Shaping a minibinder for an ANR family transcriptional regulator

A helical surface that mixes aromatic rings with charged side chains poses an awkward chemical problem: a partner has to cover the rings without stranding nearby polar groups away from water. The site considered here, on an ANR family transcriptional regulator from an unclassified Acidovorax, was of this kind, with a short loop adding exposed backbone.

The target sequence, possibly one domain of the protein: MAVEFFLIDAPHTVPVKHAAWQEALARWRIAADRVFQCESWDHSQFERLNQVAVDAKQEADRLEQVARMAWRSAPQSNGNC

The starting 74-residue minibinder: SLSLLEEIWKKYLEITSSRSSSETLRELGELLEQDLQRAKEEVKRRGEESEEERRRVERASSQVRLFFSSLVSN

Modelled complex:
Amino acid sequence: MAVEFFLIDAPHTVPVKHAAWQEALARWRIAADRVFQCESWDHSQFERLNQVAVDAKQEADRLEQVARMAWRSAPQSNGNC
Amino acid sequence: SLSLLEEIWKKYLEITSSRSSSETLRELGELLEQDLQRAKEEVKRRGEESEEERRRVERASSQVRLFFSSLVSN
Repeated sequence: MAVEFFLIDAPHTVPVKHAAWQEALARWRIAADRVFQCESWDHSQFERLNQVAVDAKQEADRLEQVARMAWRSAPQSNGNC
Repeated sequence: SLSLLEEIWKKYLEITSSRSSSETLRELGELLEQDLQRAKEEVKRRGEESEEERRRVERASSQVRLFFSSLVSN
């Protein structure tokens, strides 16, 4: 009886998980800018920077899902469809 | 000239940060190709015929395309 209610009572983690998601997007933006400024003659650096950007986007997507799961566990305040 | 590519870069970074990856796969690639082609035509129209400027635009265009292609393939 109290276990599901206790999990619903963790809505204060939503802002923390949202902030982590936004930080991951910011890191992705920084990595993307480095890719844009990379000289094409340095192919190995381009591949490394591109992989960092891909990893940052995957992390941002994962953190988005974590934030969405926390939000879905919050008490429903709107009852329409 | 590079400012044209920078505008394209900023536009598509914003789109990919606010959209799901599955929806961005085909439409984004087609729109990006059109914008990159327009940028190349605008450089040619302005009479910037230096080979160095053309190479810079081609390199930046190739990197932009590869970057966004990598995002949607994951």

All structures and effects on binding described here were computed by a model, and none was measured at the bench.

The binder presented two helices to the site. Trp9 and Leu13 on its first helix and Phe67 on its third lay along the target stretch from Trp28 to Phe36, while its Gln63 and Leu66 met target Phe46. Each step below altered the template, meaning the best design up to that point.

Step 1 combined Trp9→Lys, Leu13→Phe and Phe67→Asp. Trp9 had touched target Ala32 and Phe36 and hydrogen-bonded to Asp33, Leu13 had met target Trp28, Arg29 and Ala32, and Phe67 had covered target Trp28, Ala32, Val35 and Ala53. The set was predicted to be very harmful. No reliable arrangement of the complex emerged. Putting two charges onto a largely nonpolar patch was the likely cause, though no change was isolated.

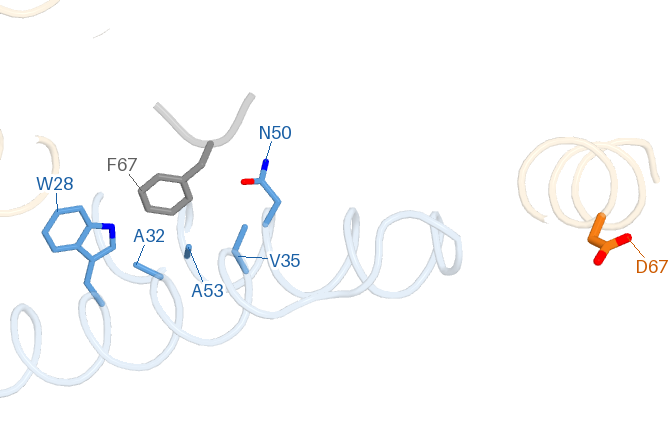
Phe67→Asp is overlaid on the template's pose near target Trp28, Ala32, Val35 and Ala53, with the old side chain gray, the new one orange and target residues blue. Each close-up shows one of several predicted models, with close polar atoms joined by dashes; only those that persist from model to model count as bonds in the text.

Step 2 paired Leu13→Met, beside target Trp28, Arg29 and Ala32, with Leu66→Ile, beside target Phe46. The modelled interaction got stronger, and this variant became the template. Both new residues kept the same partners, while binder Ser17 lost touch with target Trp28. A subtly better nonpolar fit was possible, but the contacts did not show which change mattered.

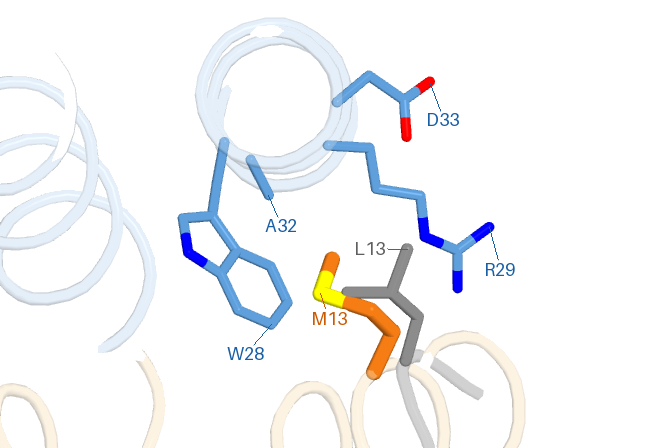
Leu13→Met is shown with target Trp28, Arg29, Ala32 and Asp33.

Step 3 made Glu6→Trp, Gln63→Leu and Ser70→Leu. The old residues had, respectively, touched target Phe36, touched target Phe46 and hydrogen-bonded to target Asn50. Together the changes were expected to reduce affinity sharply. The binder could not be placed with confidence. Swapping three polar groups for hydrophobic ones may have cost hydrogen bonding or caused crowding.

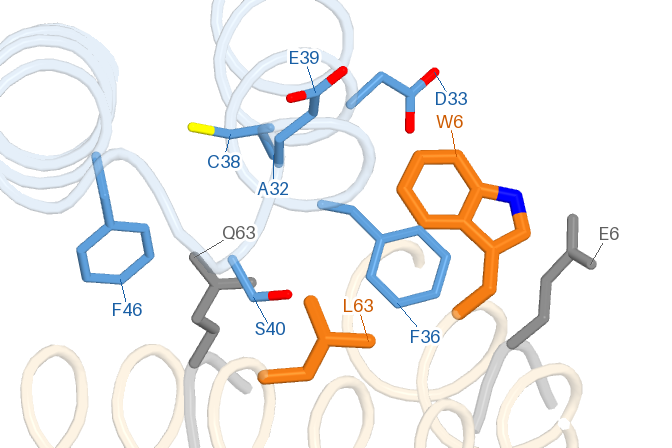
Gln63→Leu and Glu6→Trp are overlaid on the template's pose near target Phe36, Cys38 and Phe46.

Step 4 tried Gln63→Tyr alone, where glutamine had rested against target Phe46. The modelled interaction got much weaker. Tyrosine still reached Phe46, but the binder shifted, losing the backbone hydrogen bond between its Thr16 and target Lys57 and the contact between its Leu71 and target Val54. The ring was probably too bulky for this spot by the target's loop.

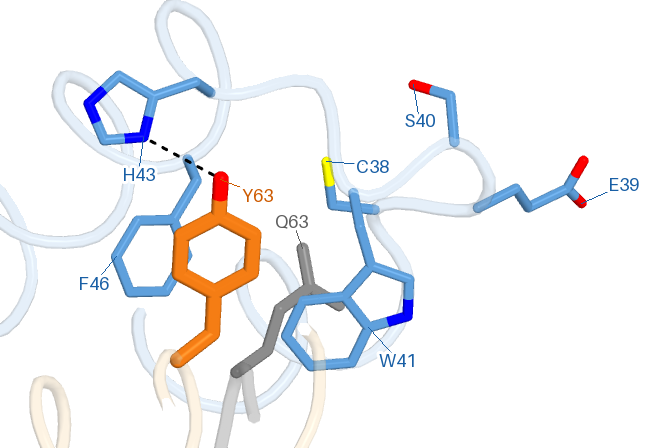
Gln63→Tyr is shown with target Cys38, Ser40, Trp41 and Phe46.

Step 5 was Thr16→Ala, at a residue that had touched target Trp28 as well as making that bond to Lys57. The change was predicted to be helpful and was carried forward. Alanine kept the Trp28 contact without the bond. Hydrogen bonds appeared from binder Trp9 to target Asp33 and from binder Ser20 to target Glu64, while binder Glu6 left target Phe36. A nonpolar group may have suited the neighbouring tryptophan better than a hydroxyl did.

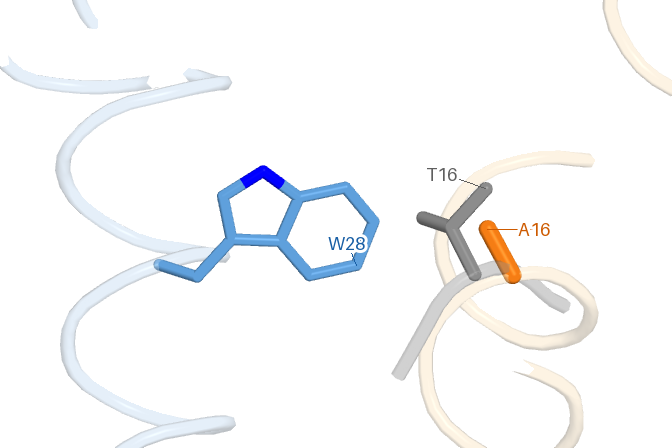
Thr16→Ala is shown beside target Trp28, with the old binder overlaid on the new pose.

Step 6 introduced Leu5→Tyr, where leucine had only grazed target Phe36. This was expected to reduce affinity greatly. Tyrosine made the same marginal contact, so the interface offered no explanation.

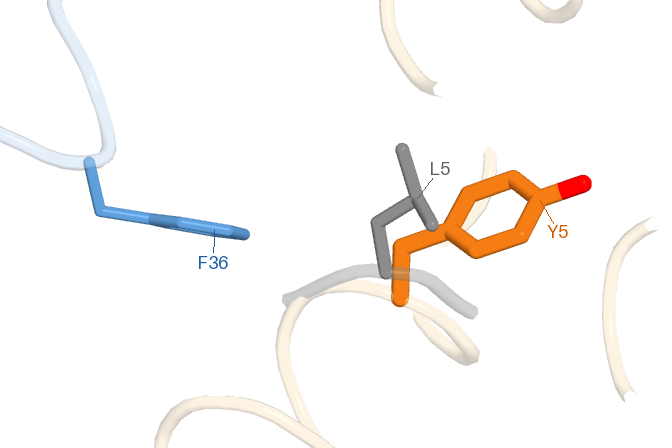
Leu5→Tyr is shown beside target Phe36.

Step 7 combined Met13→Leu, Gln63→Asn and Val64→Met. Met13 had touched target Trp28 and Ala32, Gln63 had met target Phe46 and bonded to the backbone of Cys38, and Val64 had lacked a consistent partner. The modelled interaction got stronger, and all three changes entered the template. Leu13 added target Arg29, and Met64 reached target Phe36. Asn63 kept its ring contact while hydrogen-bonding to the backbone of target Val35, Phe36 and Cys38. The shorter amide plausibly matched that backbone better while methionine covered more of Phe36, but the credit could not be divided.

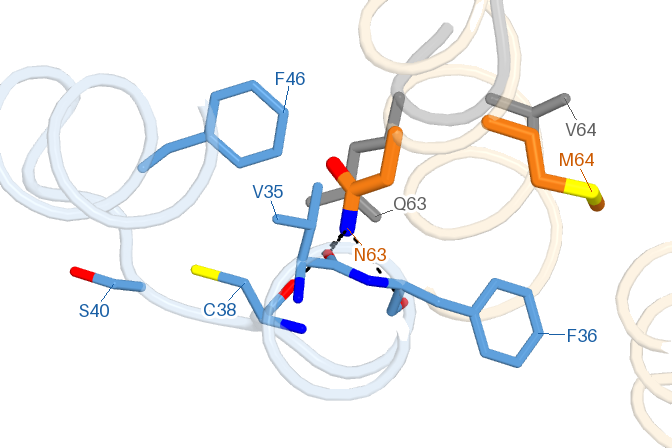
Gln63→Asn and Val64→Met are shown with target Val35, Phe36, Cys38 and Phe46.

Step 8 joined Lys11→Arg, at a position without lasting target contact, to Leu13→Ile, facing target Trp28, Arg29 and Ala32. The pair was predicted to be very harmful. Arg11 found no partner and Ile13 kept all three, but binder Trp9 lost its bond to target Asp33, and binder Glu6 came close to that like charge. Isoleucine branches next to the backbone and may have nudged the helix, although an effect of arginine could not be excluded.

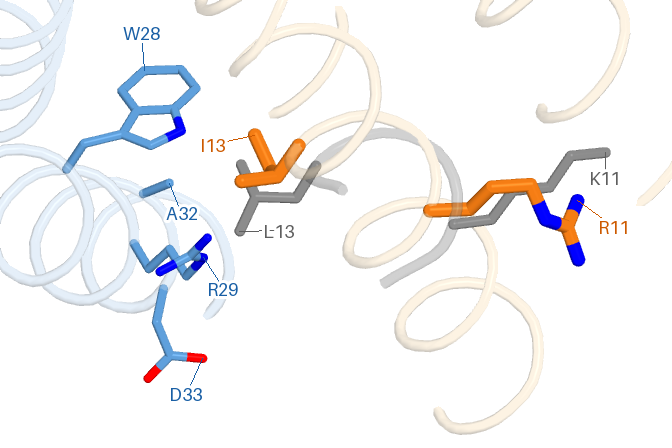
Leu13→Ile and Lys11→Arg are shown with target Trp28, Arg29, Ala32 and Asp33.

Step 9 made Asn63→Tyr, replacing the amide that had bonded to three target backbone positions and touched Phe46. A large reduction in affinity was expected. Tyrosine lay against target Trp41 and Phe46 but made none of those bonds, and binder Arg59 lost its bond to the backbone of target Ser40. Together with step 4, this suggested that an aromatic ring was a poor substitute for an amide here.

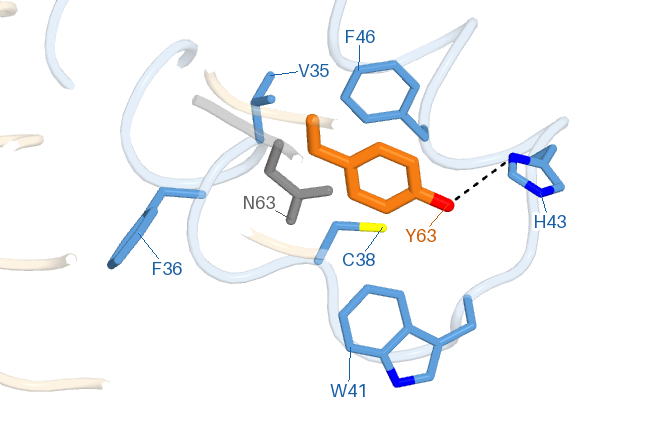
Asn63→Tyr is shown with target Val35, Phe36, Cys38, Trp41 and Phe46.

Step 10 tried Trp9→Tyr, where the indole had covered target Ala32 and Phe36 and bonded to Asp33. The modelled interaction got far weaker. Tyrosine retained those contacts and even added bonds to the target backbone. However, binder Asn63 lost its bonds to target Val35 and Phe36, and binder Ala60 left Phe36. The smaller ring may have changed how the third helix sat, a reminder to look beyond the altered residue.

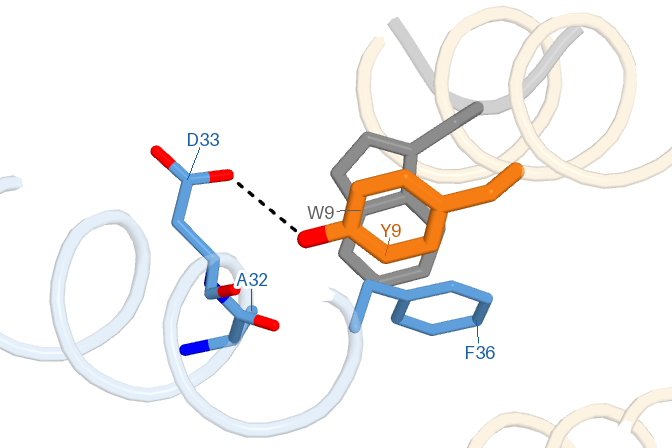
Trp9→Tyr is shown with target Ala32, Asp33 and Phe36.

Step 11 made Trp9→Phe, starting from the same indole contacts. The change was predicted to be strongly harmful. Phenylalanine touched target Ala32, Asp33 and Phe36 without a hydrogen bond, and binder Ala60 and Asn63 again lost their links to Phe36. Since tyrosine had kept the Asp33 bond and still fared badly, tryptophan's size and shape probably mattered.

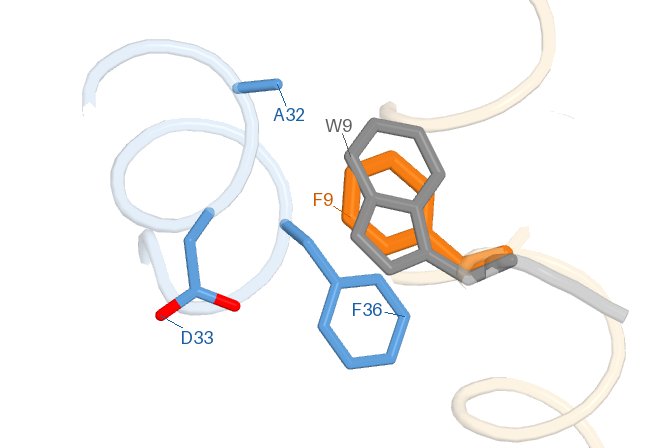
Trp9→Phe is shown with target Ala32, Asp33 and Phe36.

Step 12 coupled Trp9→Phe, at that same patch, with Ser70→Arg, where serine had hydrogen-bonded to target Asn50. The combination was expected to reduce affinity greatly. Phe9 behaved as before, and Arg70 traded the serine's bond for a salt bridge with target Glu47. The new charge pair evidently did not compensate for the missing indole, and its own effect remained unknown.

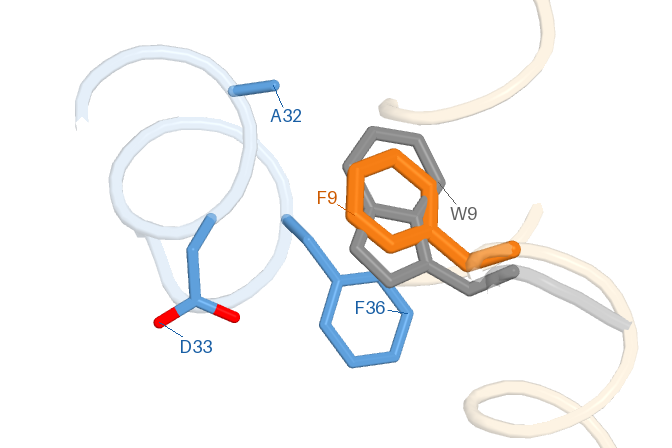
The Trp9→Phe change of this pair is shown with target Ala32, Asp33 and Phe36.

Step 13 was Leu13→Pro, opposite target Trp28, Arg29 and Ala32. It was predicted to be severely harmful, and no dependable model of the complex resulted. Proline lacks the backbone amide hydrogen that a helix relies on, so it probably distorted the first helix within its binding face.

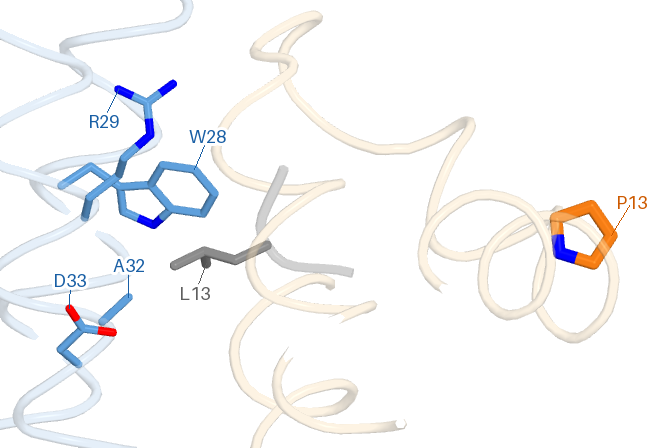
Leu13→Pro is overlaid on the template's pose near target Trp28, Arg29 and Ala32.

Step 14 paired Glu14→Gln with Ala16→Ile. Glu14 had brushed target Arg29, while Ala16 had touched target Trp28 and made a backbone hydrogen bond with Lys57. The pair was predicted to be harmless but no real gain, so the template stayed. Gln14 had no stable partner. Ile16 kept alanine's interactions and also leaned on target Lys57, while nearby contacts were both gained and lost. Position 16 apparently had room for a larger nonpolar group.

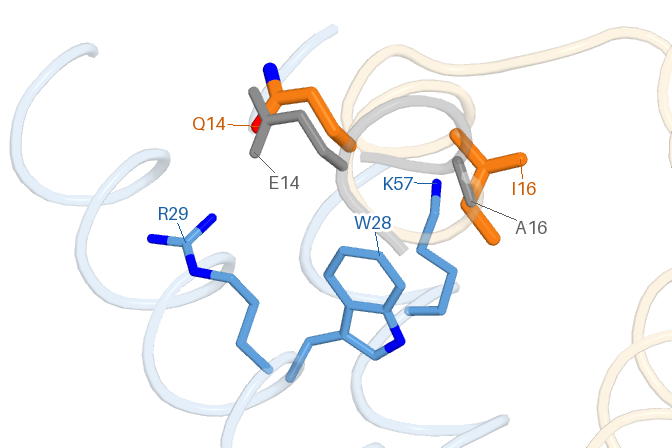
Ala16→Ile and Glu14→Gln are shown with target Trp28, Arg29 and Lys57.

Step 15 combined Glu6→Ser, Leu71→Met and Asn74→Ser. Glu6 had touched target Phe36, Leu71 had touched target Lys57, and Asn74 had met target Val54 and made a backbone hydrogen bond with Gln58. The modelled interaction got much weaker. Ser6 kept its partner, Met71 added target Ala53 and Val54, and Ser74 touched Gln58 without bonding. Binder Ala16 and Arg19 lost their backbone bonds with target Lys57, so polar losses may have outweighed the broader nonpolar contact.

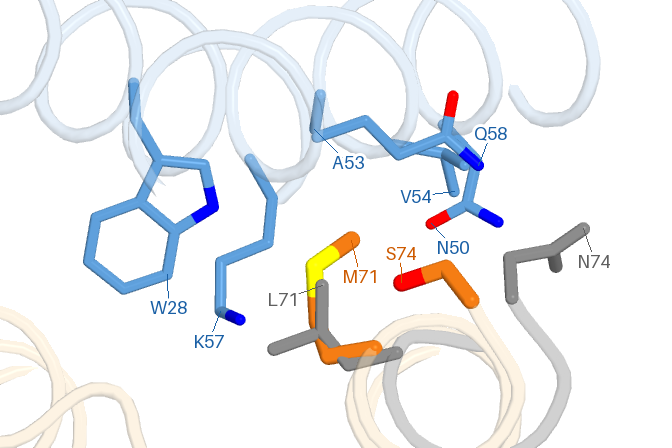
Leu71→Met and Asn74→Ser are shown with target Ala53, Val54, Lys57 and Gln58.

Step 16 made Leu5→Pro, Glu6→Lys and Met64→Ile. All three old residues had touched target Phe36, Leu5 only faintly. The set was expected to reduce affinity substantially. Ile64 stayed on that ring, Lys6 merely skimmed it and target Glu39, and Pro5 lost contact. The bond from binder Trp9 to target Asp33 vanished, as did both backbone bonds with target Lys57. Proline may have unsettled the first helix, but it was not tested alone.

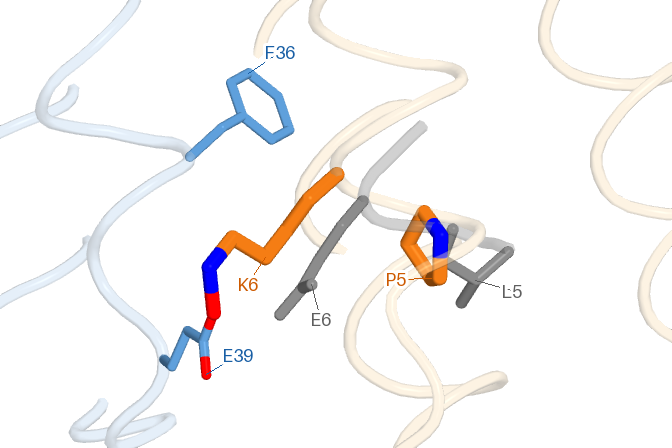
Glu6→Lys and Leu5→Pro are shown with target Phe36 and Glu39, with the old binder overlaid on the new pose.

The best design of the series was the template from step 7, carrying Thr16→Ala, Gln63→Asn, Val64→Met and Leu66→Ile relative to the start. Its modelled interaction was far stronger than the starting design's, and its interface was predicted with confidence.

Its sequence: SLSLLEEIWKKYLEIASSRSSSETLRELGELLEQDLQRAKEEVKRRGEESEEERRRVERASSNMRIFFSSLVSN

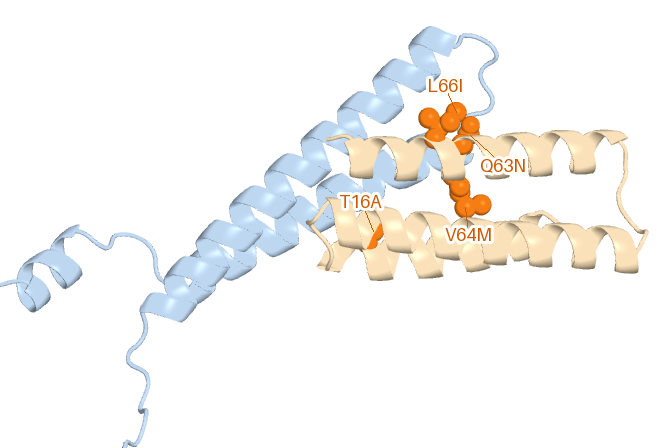
The whole complex is shown with the target pale blue, the binder pale orange and the side chains that differ from the start as orange spheres.

For this target, the predictions favored a nonpolar core edged with well-placed hydrogen bonds. On the binder's first helix, that meant tryptophan at 9 against target Ala32, Asp33 and Phe36, leucine or methionine at 13, and a nonpolar residue such as alanine at 16 beside target Trp28. On the third helix, the favored design used asparagine at 63 to bond with the target backbone, serine at 70 for target Asn50, and Met64, Ile66 and Phe67 to cover the target's aromatic rings, although these choices were only examined in combinations. The predictions weighed most clearly against smaller rings at 9, tyrosine at 5 or 63, and proline at 13, and less directly against charges in the core. They also disfavored variants that gained local contacts while giving up the bonds made by Trp9 or Asn63.